Researcher: The target is a DUF2173 family protein from Pseudomonadota, with this sequence: MDLQKLMELPGALAAFTYSDRGDLQAHELREGTEITPQMLDLLSRSCVANLAIAGMEARGWEAVTGQSGFQPLKGFSVVGLEWSVVVNGNSGVVIRNRDVDYEAAFAALQVA

The starting antibody Fv, numbered sequentially along its heavy (HC) and light (LC) chains, is: VH: EVQLQESGAELMKPGASVKISCKATGYASIVNIDEWIKQRPGHSLEWIGEINLNLGYIYYNEKVKGKVTFTADASSNTAYMQLSSLTSEDSAVYYCARHQNGKTYWGQGTTLTVSS VL: DIELTQSPATLSVTPGDSVSLSCRASQSIYEDLHWYQQKSHESPRLLIKYVKLLESGIPSRFSGSGSGTDFTLSINSVETEDFGVYFCQQERNKQRTFGGGTKLDIK

Structure prediction before any mutation:
Amino acid sequence: MDLQKLMELPGALAAFTYSDRGDLQAHELREGTEITPQMLDLLSRSCVANLAIAGMEARGWEAVTGQSGFQPLKGFSVVGLEWSVVVNGNSGVVIRNRDVDYEAAFAALQVA
Amino acid sequence: EVQLQESGAELMKPGASVKISCKATGYASIVNIDEWIKQRPGHSLEWIGEINLNLGYIYYNEKVKGKVTFTADASSNTAYMQLSSLTSEDSAVYYCARHQNGKTYWGQGTTLTVSS
Amino acid sequence: DIELTQSPATLSVTPGDSVSLSCRASQSIYEDLHWYQQKSHESPRLLIKYVKLLESGIPSRFSGSGSGTDFTLSINSVETEDFGVYFCQQERNKQRTFGGGTKLDIK
Repeated sequence: MDLQKLMELPGALAAFTYSDRGDLQAHELREGTEITPQMLDLLSRSCVANLAIAGMEARGWEAVTGQSGFQPLKGFSVVGLEWSVVVNGNSGVVIRNRDVDYEAAFAALQVA
Repeated sequence: EVQLQESGAELMKPGASVKISCKATGYASIVNIDEWIKQRPGHSLEWIGEINLNLGYIYYNEKVKGKVTFTADASSNTAYMQLSSLTSEDSAVYYCARHQNGKTYWGQGTTLTVSS
Repeated sequence: DIELTQSPATLSVTPGDSVSLSCRASQSIYEDLHWYQQKSHESPRLLIKYVKLLESGIPSRFSGSGSGTDFTLSINSVETEDFGVYFCQQERNKQRTFGGGTKLDIK
């Protein structure tokens, strides 16, 4: 995982990794950012919960329809008022909405 | 490619109100931010504020609160800036800009002239 | 408000010269500085975000450097299409401000 490369995305405020249980493992912060490691730790738990709920929905869809196009469910984005979080696997990046390029962010996370 | 088209030049009297539009054509994101920049002759650029149509985000420069109102029509992909109680200091070129998918696009500018 | 001071106000050069334009902030803005170009009778054009990140389509002869309070826009081998006014802008807080501009003129 190369968090420094994620931080090269324009407008990136933070890059982070977390355990399958939602514990923050590693992070990088943009100098001068208001984002704290405690905020990333909370966000990491939320990311695990979101993926778990979405995964359950995808499995239910397959069970009912026989279609598996949502699996494996690898990532998502959360669009807030001023920031977006882009998550793939157990890694994420927080980016200003003003600068975010979601496809570039997902691509960068795939190599992580 | 996104293109921004602003409304045409306006000649107004002091005390009136005017509404300048900025219409985007091309693909729109759910996260796009439109902003407005004022430039008076012989002066630098002044940031007026910004709006996101889909998220309801609006933020004004403190110096223009009460003067400027942003609105938008998401179905037509158009942002609006209304200036009220016009004075000669409002005479300027007003540019709109859109930030979308990591890129920035500019309108051609709207010249506003306020004269008695 | 965070004030940005640009110098020089005007810079006269011959095509092919290399130039540097200065922007100084009244307080630290870390790397939250952007550069714009405006040609006569045209809209501003974003050149560089966050000190050094070139926008798509911007020639590699443009580069930026600095951090904190002192920032520089460099143009290596100026071309005729580069003449115009250059503005810096800070995004450290939501009260964004611009510098006064540097006019790049043909000598």

Modeller: Every structure and outcome here is a computed prediction, and none comes from an experiment.

Researcher: How does the first candidate fare, with HC I33L and Y57R plus LC K49H and Y50W?

Modeller: Predicted affinity is lower than for the start, which remains the working design. The target's Asp99 loses its salt bridge with LC Lys49 and its hydrogen bond with LC Tyr50. HC Ile33 rests against the target's Asn97 and Arg98, whereas leucine only grazes Arg98. New contacts, including a salt bridge from HC Arg57 to the target's Glu82, apparently fail to compensate.

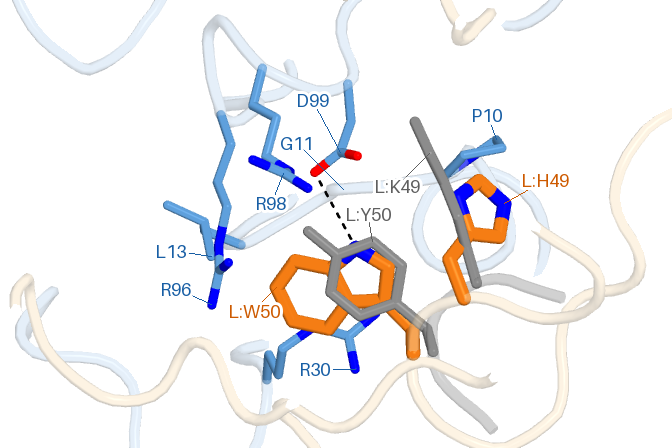
LC Y50W and K49H near the target's Pro10, Arg96 and Asp99, with old side chains gray, new ones orange and target residues blue. Here and below, any dashes link polar atoms that lie close in one sampled model; only those that persist from model to model count as bonds in the text.

Researcher: What about HC Y57F with LC Y30W, D32I and Y50T?

Modeller: Computed binding goes down sharply, and the complex cannot be placed reliably. In the working design, LC Asp32 pairs with the target's Arg30 and Arg96, while LC Tyr50 hydrogen-bonds to its Arg96 and Asp99. Isoleucine has no charge and threonine lacks tyrosine's reach, so both are plausible contributors, though neither is isolated.

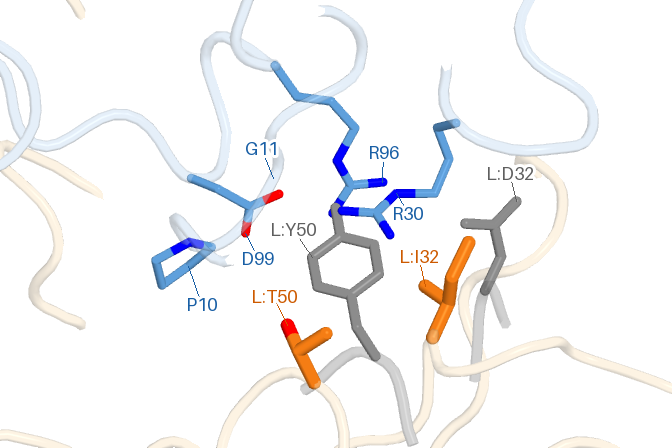
LC Y50T and D32I with the target's Arg30, Arg96 and Asp99.

Researcher: And LC R96K alone?

Modeller: Predicted affinity is essentially unchanged, so the arginine stays. LC Arg96 lies against the target's Arg98, bringing positive charges together. Lysine gives up that packing but keeps the charge nearby, so any repulsion probably persists.

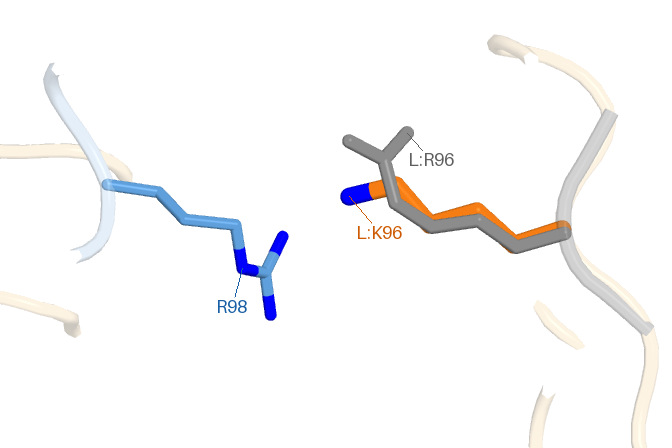
LC R96K beside the target's Arg98.

Researcher: What does HC G102Y do?

Modeller: Predicted binding is weaker. HC Gly102, in CDR-H3, forms a main-chain hydrogen bond with the backbone of the target's Val100. Tyrosine touches the target's Pro10 and Asp99, but that bond disappears. Glycine may permit a close approach or a backbone shape that a bulky residue cannot.

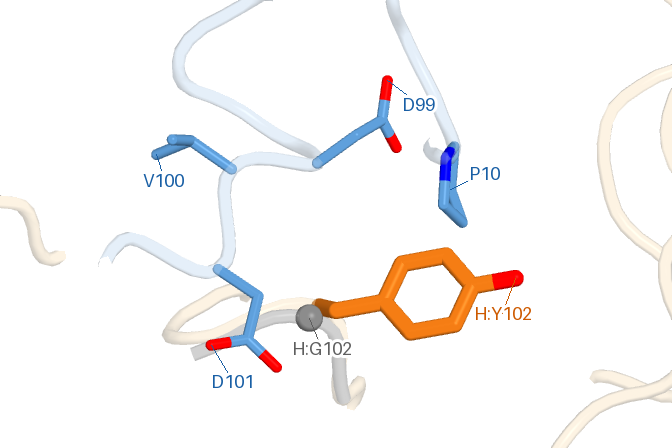
HC G102Y with the target's Pro10, Asp99 and Val100.

Researcher: How about HC N101V, next door?

Modeller: Predicted affinity decreases. Asparagine and valine alike only brush the target's Val100 and Asp101, so the contacts don't explain the drop.

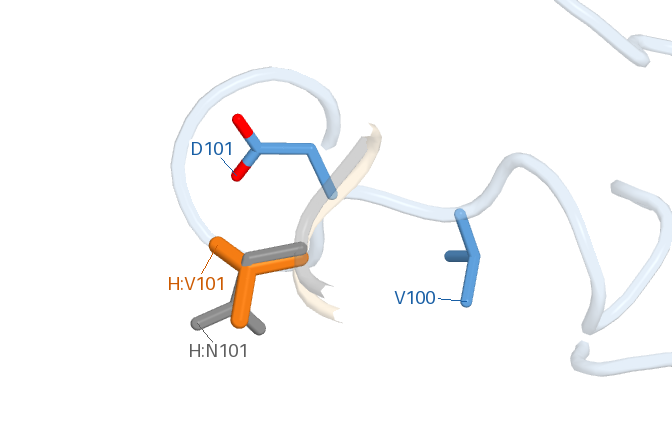
HC N101V near the target's Val100 and Asp101.

Researcher: What happens with HC S29A?

Modeller: Computed binding stays about level, and the mutation is not kept. Neither residue at this CDR-H1 position makes lasting contact with the target, so the hydroxyl probably contributes little.

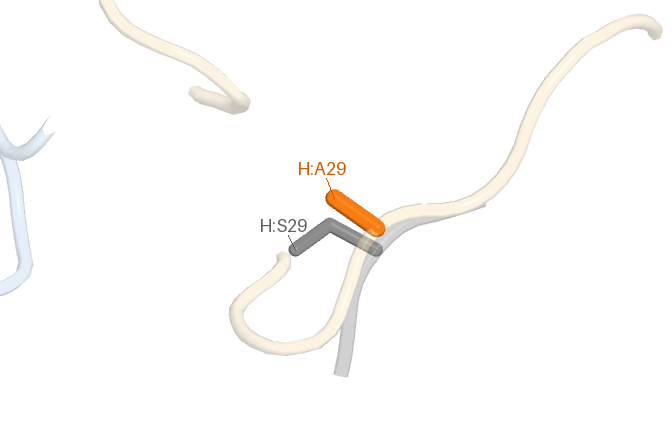
HC S29A, with no target residue close enough to draw.

Researcher: Suppose HC V31F and Y57N come with LC Y30W and K94Y.

Modeller: That candidate is inferior by the score. HC Val31 sits against the target's Val79, Asn97 and Tyr102, and phenylalanine loses the Asn97 contact. The salt bridge from LC Lys94 to the target's Glu82 becomes a tyrosine hydrogen bond. HC Asn57 and Tyr59 also bond to that glutamate, and LC Trp30 keeps the old tyrosine's contacts. The lost charge pair or the altered packing could be responsible.

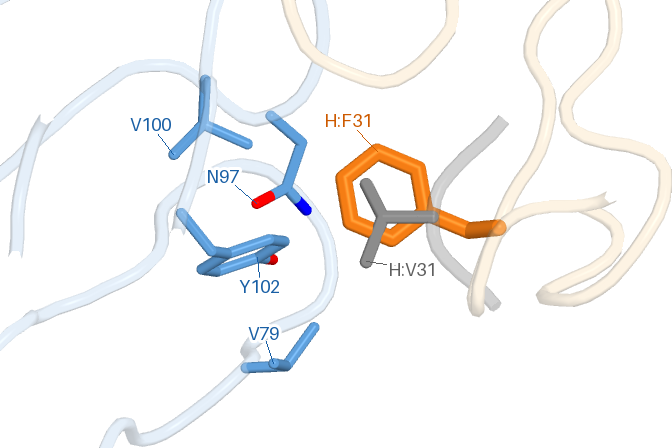
HC V31F among the target's Val79, Asn97 and Tyr102.

Researcher: What comes of HC I33N, Y57R and G102R with LC R96P?

Modeller: Predicted affinity is far lower, with no dependable model of the new contacts. The mutations replace HC Ile33, which lies on the target's Asn97 and Arg98, with a polar residue, and put a long side chain in place of HC Gly102. Proline might also reshape CDR-L3, but these possible costs can't be separated.

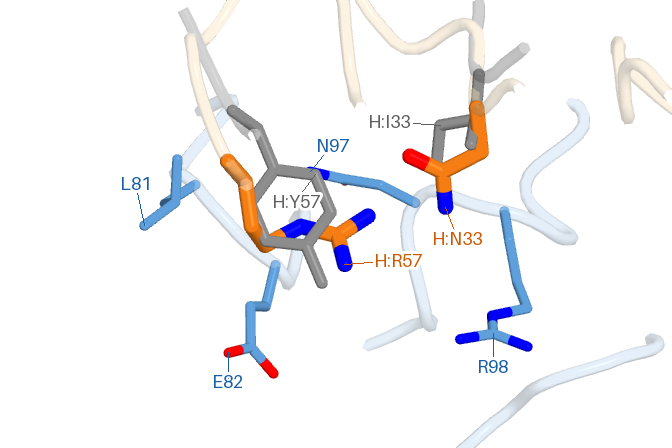
HC Y57R and I33N with the target's Leu81, Glu82, Asn97 and Arg98.

Researcher: And HC V31M together with LC Y30M, D32N and L53V?

Modeller: Predicted binding is much weaker, and the bound arrangement is again uncertain. Asparagine removes the charge that LC Asp32 offers the target's Arg30 and Arg96. The other mutations all alter packing residues, including LC Tyr30 on the target's Glu31 and Gly32, and LC Leu53 on its Pro10. Several patches may suffer at once.

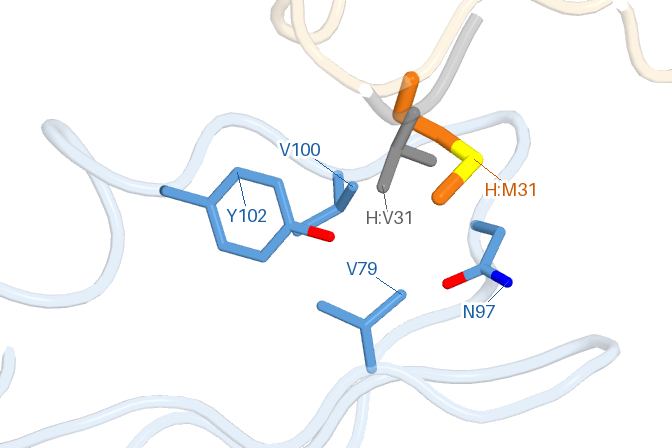
HC V31M near the target's Val79, Asn97 and Tyr102.

Researcher: How do HC E35D, H99V and G102K do alongside LC K94N?

Modeller: Predicted affinity decreases steeply, and no trustworthy structure emerges. In the working design, the target's Arg98 is held by a salt bridge from HC Glu35 and a hydrogen bond from HC His99. Aspartate may fall short, and a valine side chain cannot hydrogen-bond. HC Gly102 and the positive partner for the target's Glu82 go too, so the cause may be shared.

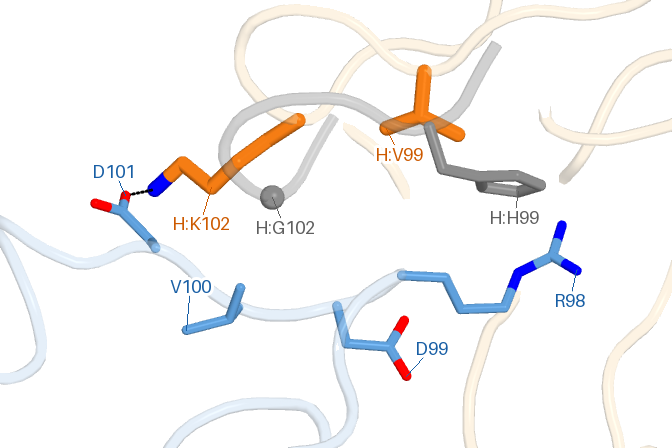
HC G102K and H99V with the target's Arg98 through Asp101.

Researcher: What about HC G102H by itself?

Modeller: Computed binding goes down. Histidine touches and hydrogen-bonds to the target's Asp101, but the backbone bond to its Val100 is lost, just as with tyrosine. Together these results suggest that the backbone pairing is worth more than either ring's contacts.

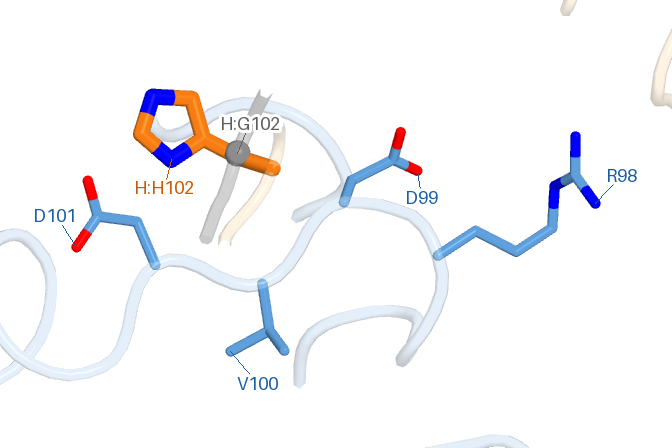
HC G102H beside the target's Val100 and Asp101.

Researcher: What does LC R96F give?

Modeller: Predicted affinity is higher, and this becomes the working design. The phenylalanine in CDR-L3 still lies against the target's Arg98, but without a positive charge, and aromatic rings generally suit arginine's flat, charged end. Since lysine makes no real difference here, relief of repulsion with packing preserved is a likely explanation. Elsewhere, HC Tyr59 gains a hydrogen bond to the target's Glu82, and LC Asp32 loses its bridge to the target's Arg30.

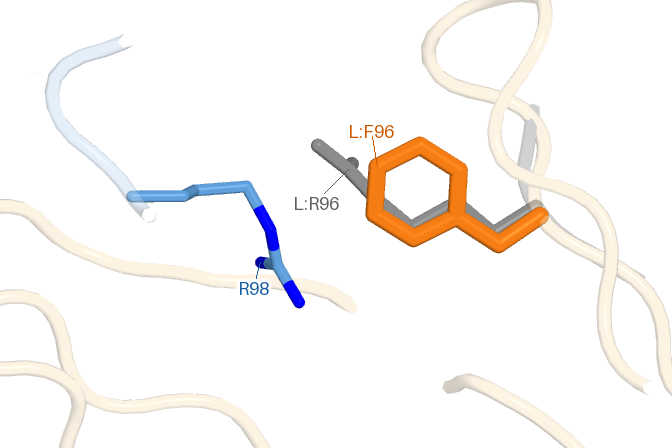
LC R96F beside the target's Arg98.

Researcher: On that background, what do HC Y59P and N101D with LC Y50E and L53I do?

Modeller: The candidate is inferior by the score to the working design. Proline removes the bond from HC Tyr59 to the target's Glu82. LC Glu50 forms salt bridges with the target's Arg30 and Arg96, but puts a negative charge near its Asp99, where tyrosine offers a hydrogen bond. Either change could hurt, while contacts at the other mutated positions stay much the same.

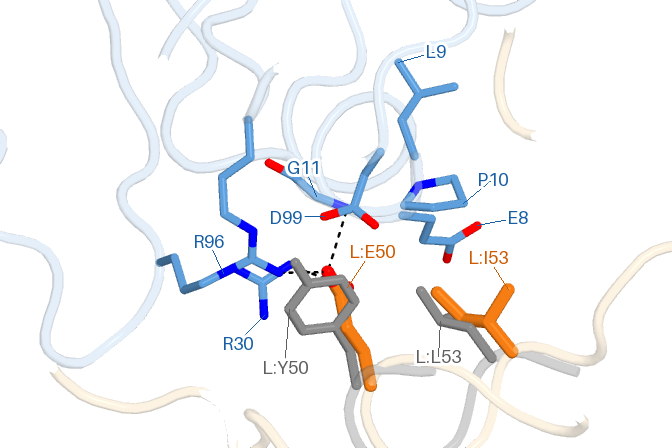
LC Y50E and L53I with the target's Pro10, Arg30, Arg96 and Asp99.

Researcher: And Y57F, Y59H, H99Q and G102H, all in the HC?

Modeller: Predicted binding is far weaker, so the working design stands. In it, HC Tyr57 and Tyr59 hydrogen-bond to the target's Glu82, and their replacements do not. HC Gln99 touches the target's Arg98 without histidine's hydrogen bond, and HC His102 again trades the target's Val100 for its Asp101. The accumulated loss of polar contacts probably accounts for the drop.

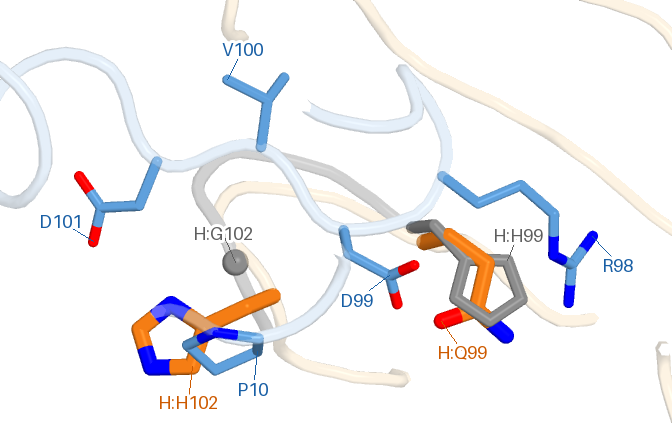
HC G102H and H99Q with the target's Pro10, Arg98, Val100 and Asp101.

Researcher: How about HC Y57H with LC E91V, K94R and Q95P?

Modeller: Predicted affinity increases, and all four mutations join the working design. LC Lys94 only skims the target's Glu82 in the previous working design, whereas arginine forms a salt bridge with it. LC Val91 gives up glutamate's bridge to the target's Arg98, but its backbone hydrogen-bonds to the target's Arg96. HC His57 stays on the target's Leu81 and lets go of Glu82.

LC Pro95, like the glutamine, has no stable target contact, though it might stiffen the loop. Meanwhile, the LC Glu31 backbone bonds to the target's Arg30, and LC Asp32 switches to that arginine from the target's Arg96. No single mutation can take the credit.

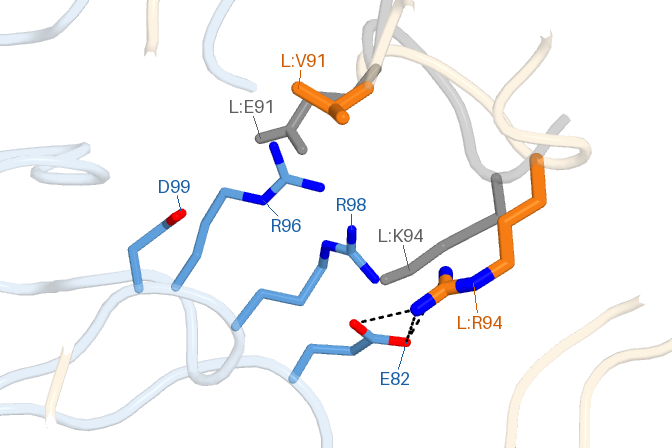
LC E91V and K94R with the target's Glu82, Arg96 and Arg98.

Researcher: Which design is best overall?

Modeller: The one carrying HC Y57H and LC E91V, K94R, Q95P and R96F: VH: EVQLQESGAELMKPGASVKISCKATGYASIVNIDEWIKQRPGHSLEWIGEINLNLGHIYYNEKVKGKVTFTADASSNTAYMQLSSLTSEDSAVYYCARHQNGKTYWGQGTTLTVSS VL: DIELTQSPATLSVTPGDSVSLSCRASQSIYEDLHWYQQKSHESPRLLIKYVKLLESGIPSRFSGSGSGTDFTLSINSVETEDFGVYFCQQVRNRPFTFGGGTKLDIK

Its predicted affinity is far higher than the start's, and confidence in its modelled interface is moderate.

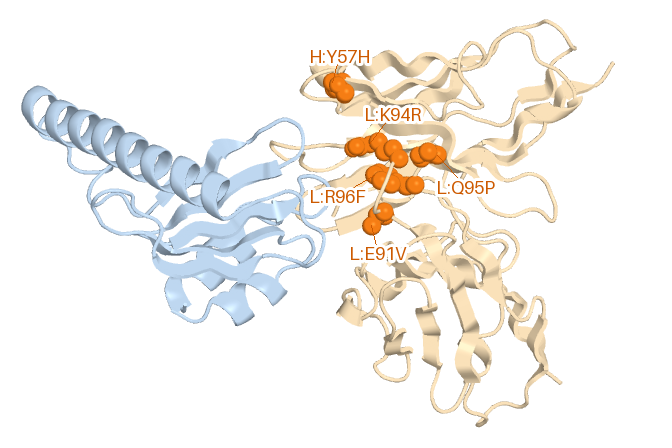
The whole final complex, with the target pale blue, the binder pale orange and side chains that differ from the start as orange spheres.

Researcher: So what does this target want from a binder?

Modeller: The predictions favor surrounding the target's Arg98 with acids at HC Glu35 and Glu50, a hydrogen-bonding HC His99, and a neutral ring at LC Phe96. They favor glycine at HC 102, whose backbone pairs with the target's Val100.

Evidence from combined mutations is less direct. It supports LC Lys49 and Tyr50 facing the target's Asp99, an acid at LC 32 near its Arg30 and Arg96, and LC Arg94 and HC Tyr59 offering a positive charge and a hydroxyl to its Glu82. Aliphatic HC Ile30, Val31 and Ile33 cover the target's Val79, Asn97 and Tyr102 patch, while LC Tyr30 and Leu53 rest on its Gly32 and Pro10 respectively.

The predictions argue against a positive charge at LC 96, bulk at HC 102, valine at HC 101, and giving up established hydrogen bonds merely to add contacts elsewhere.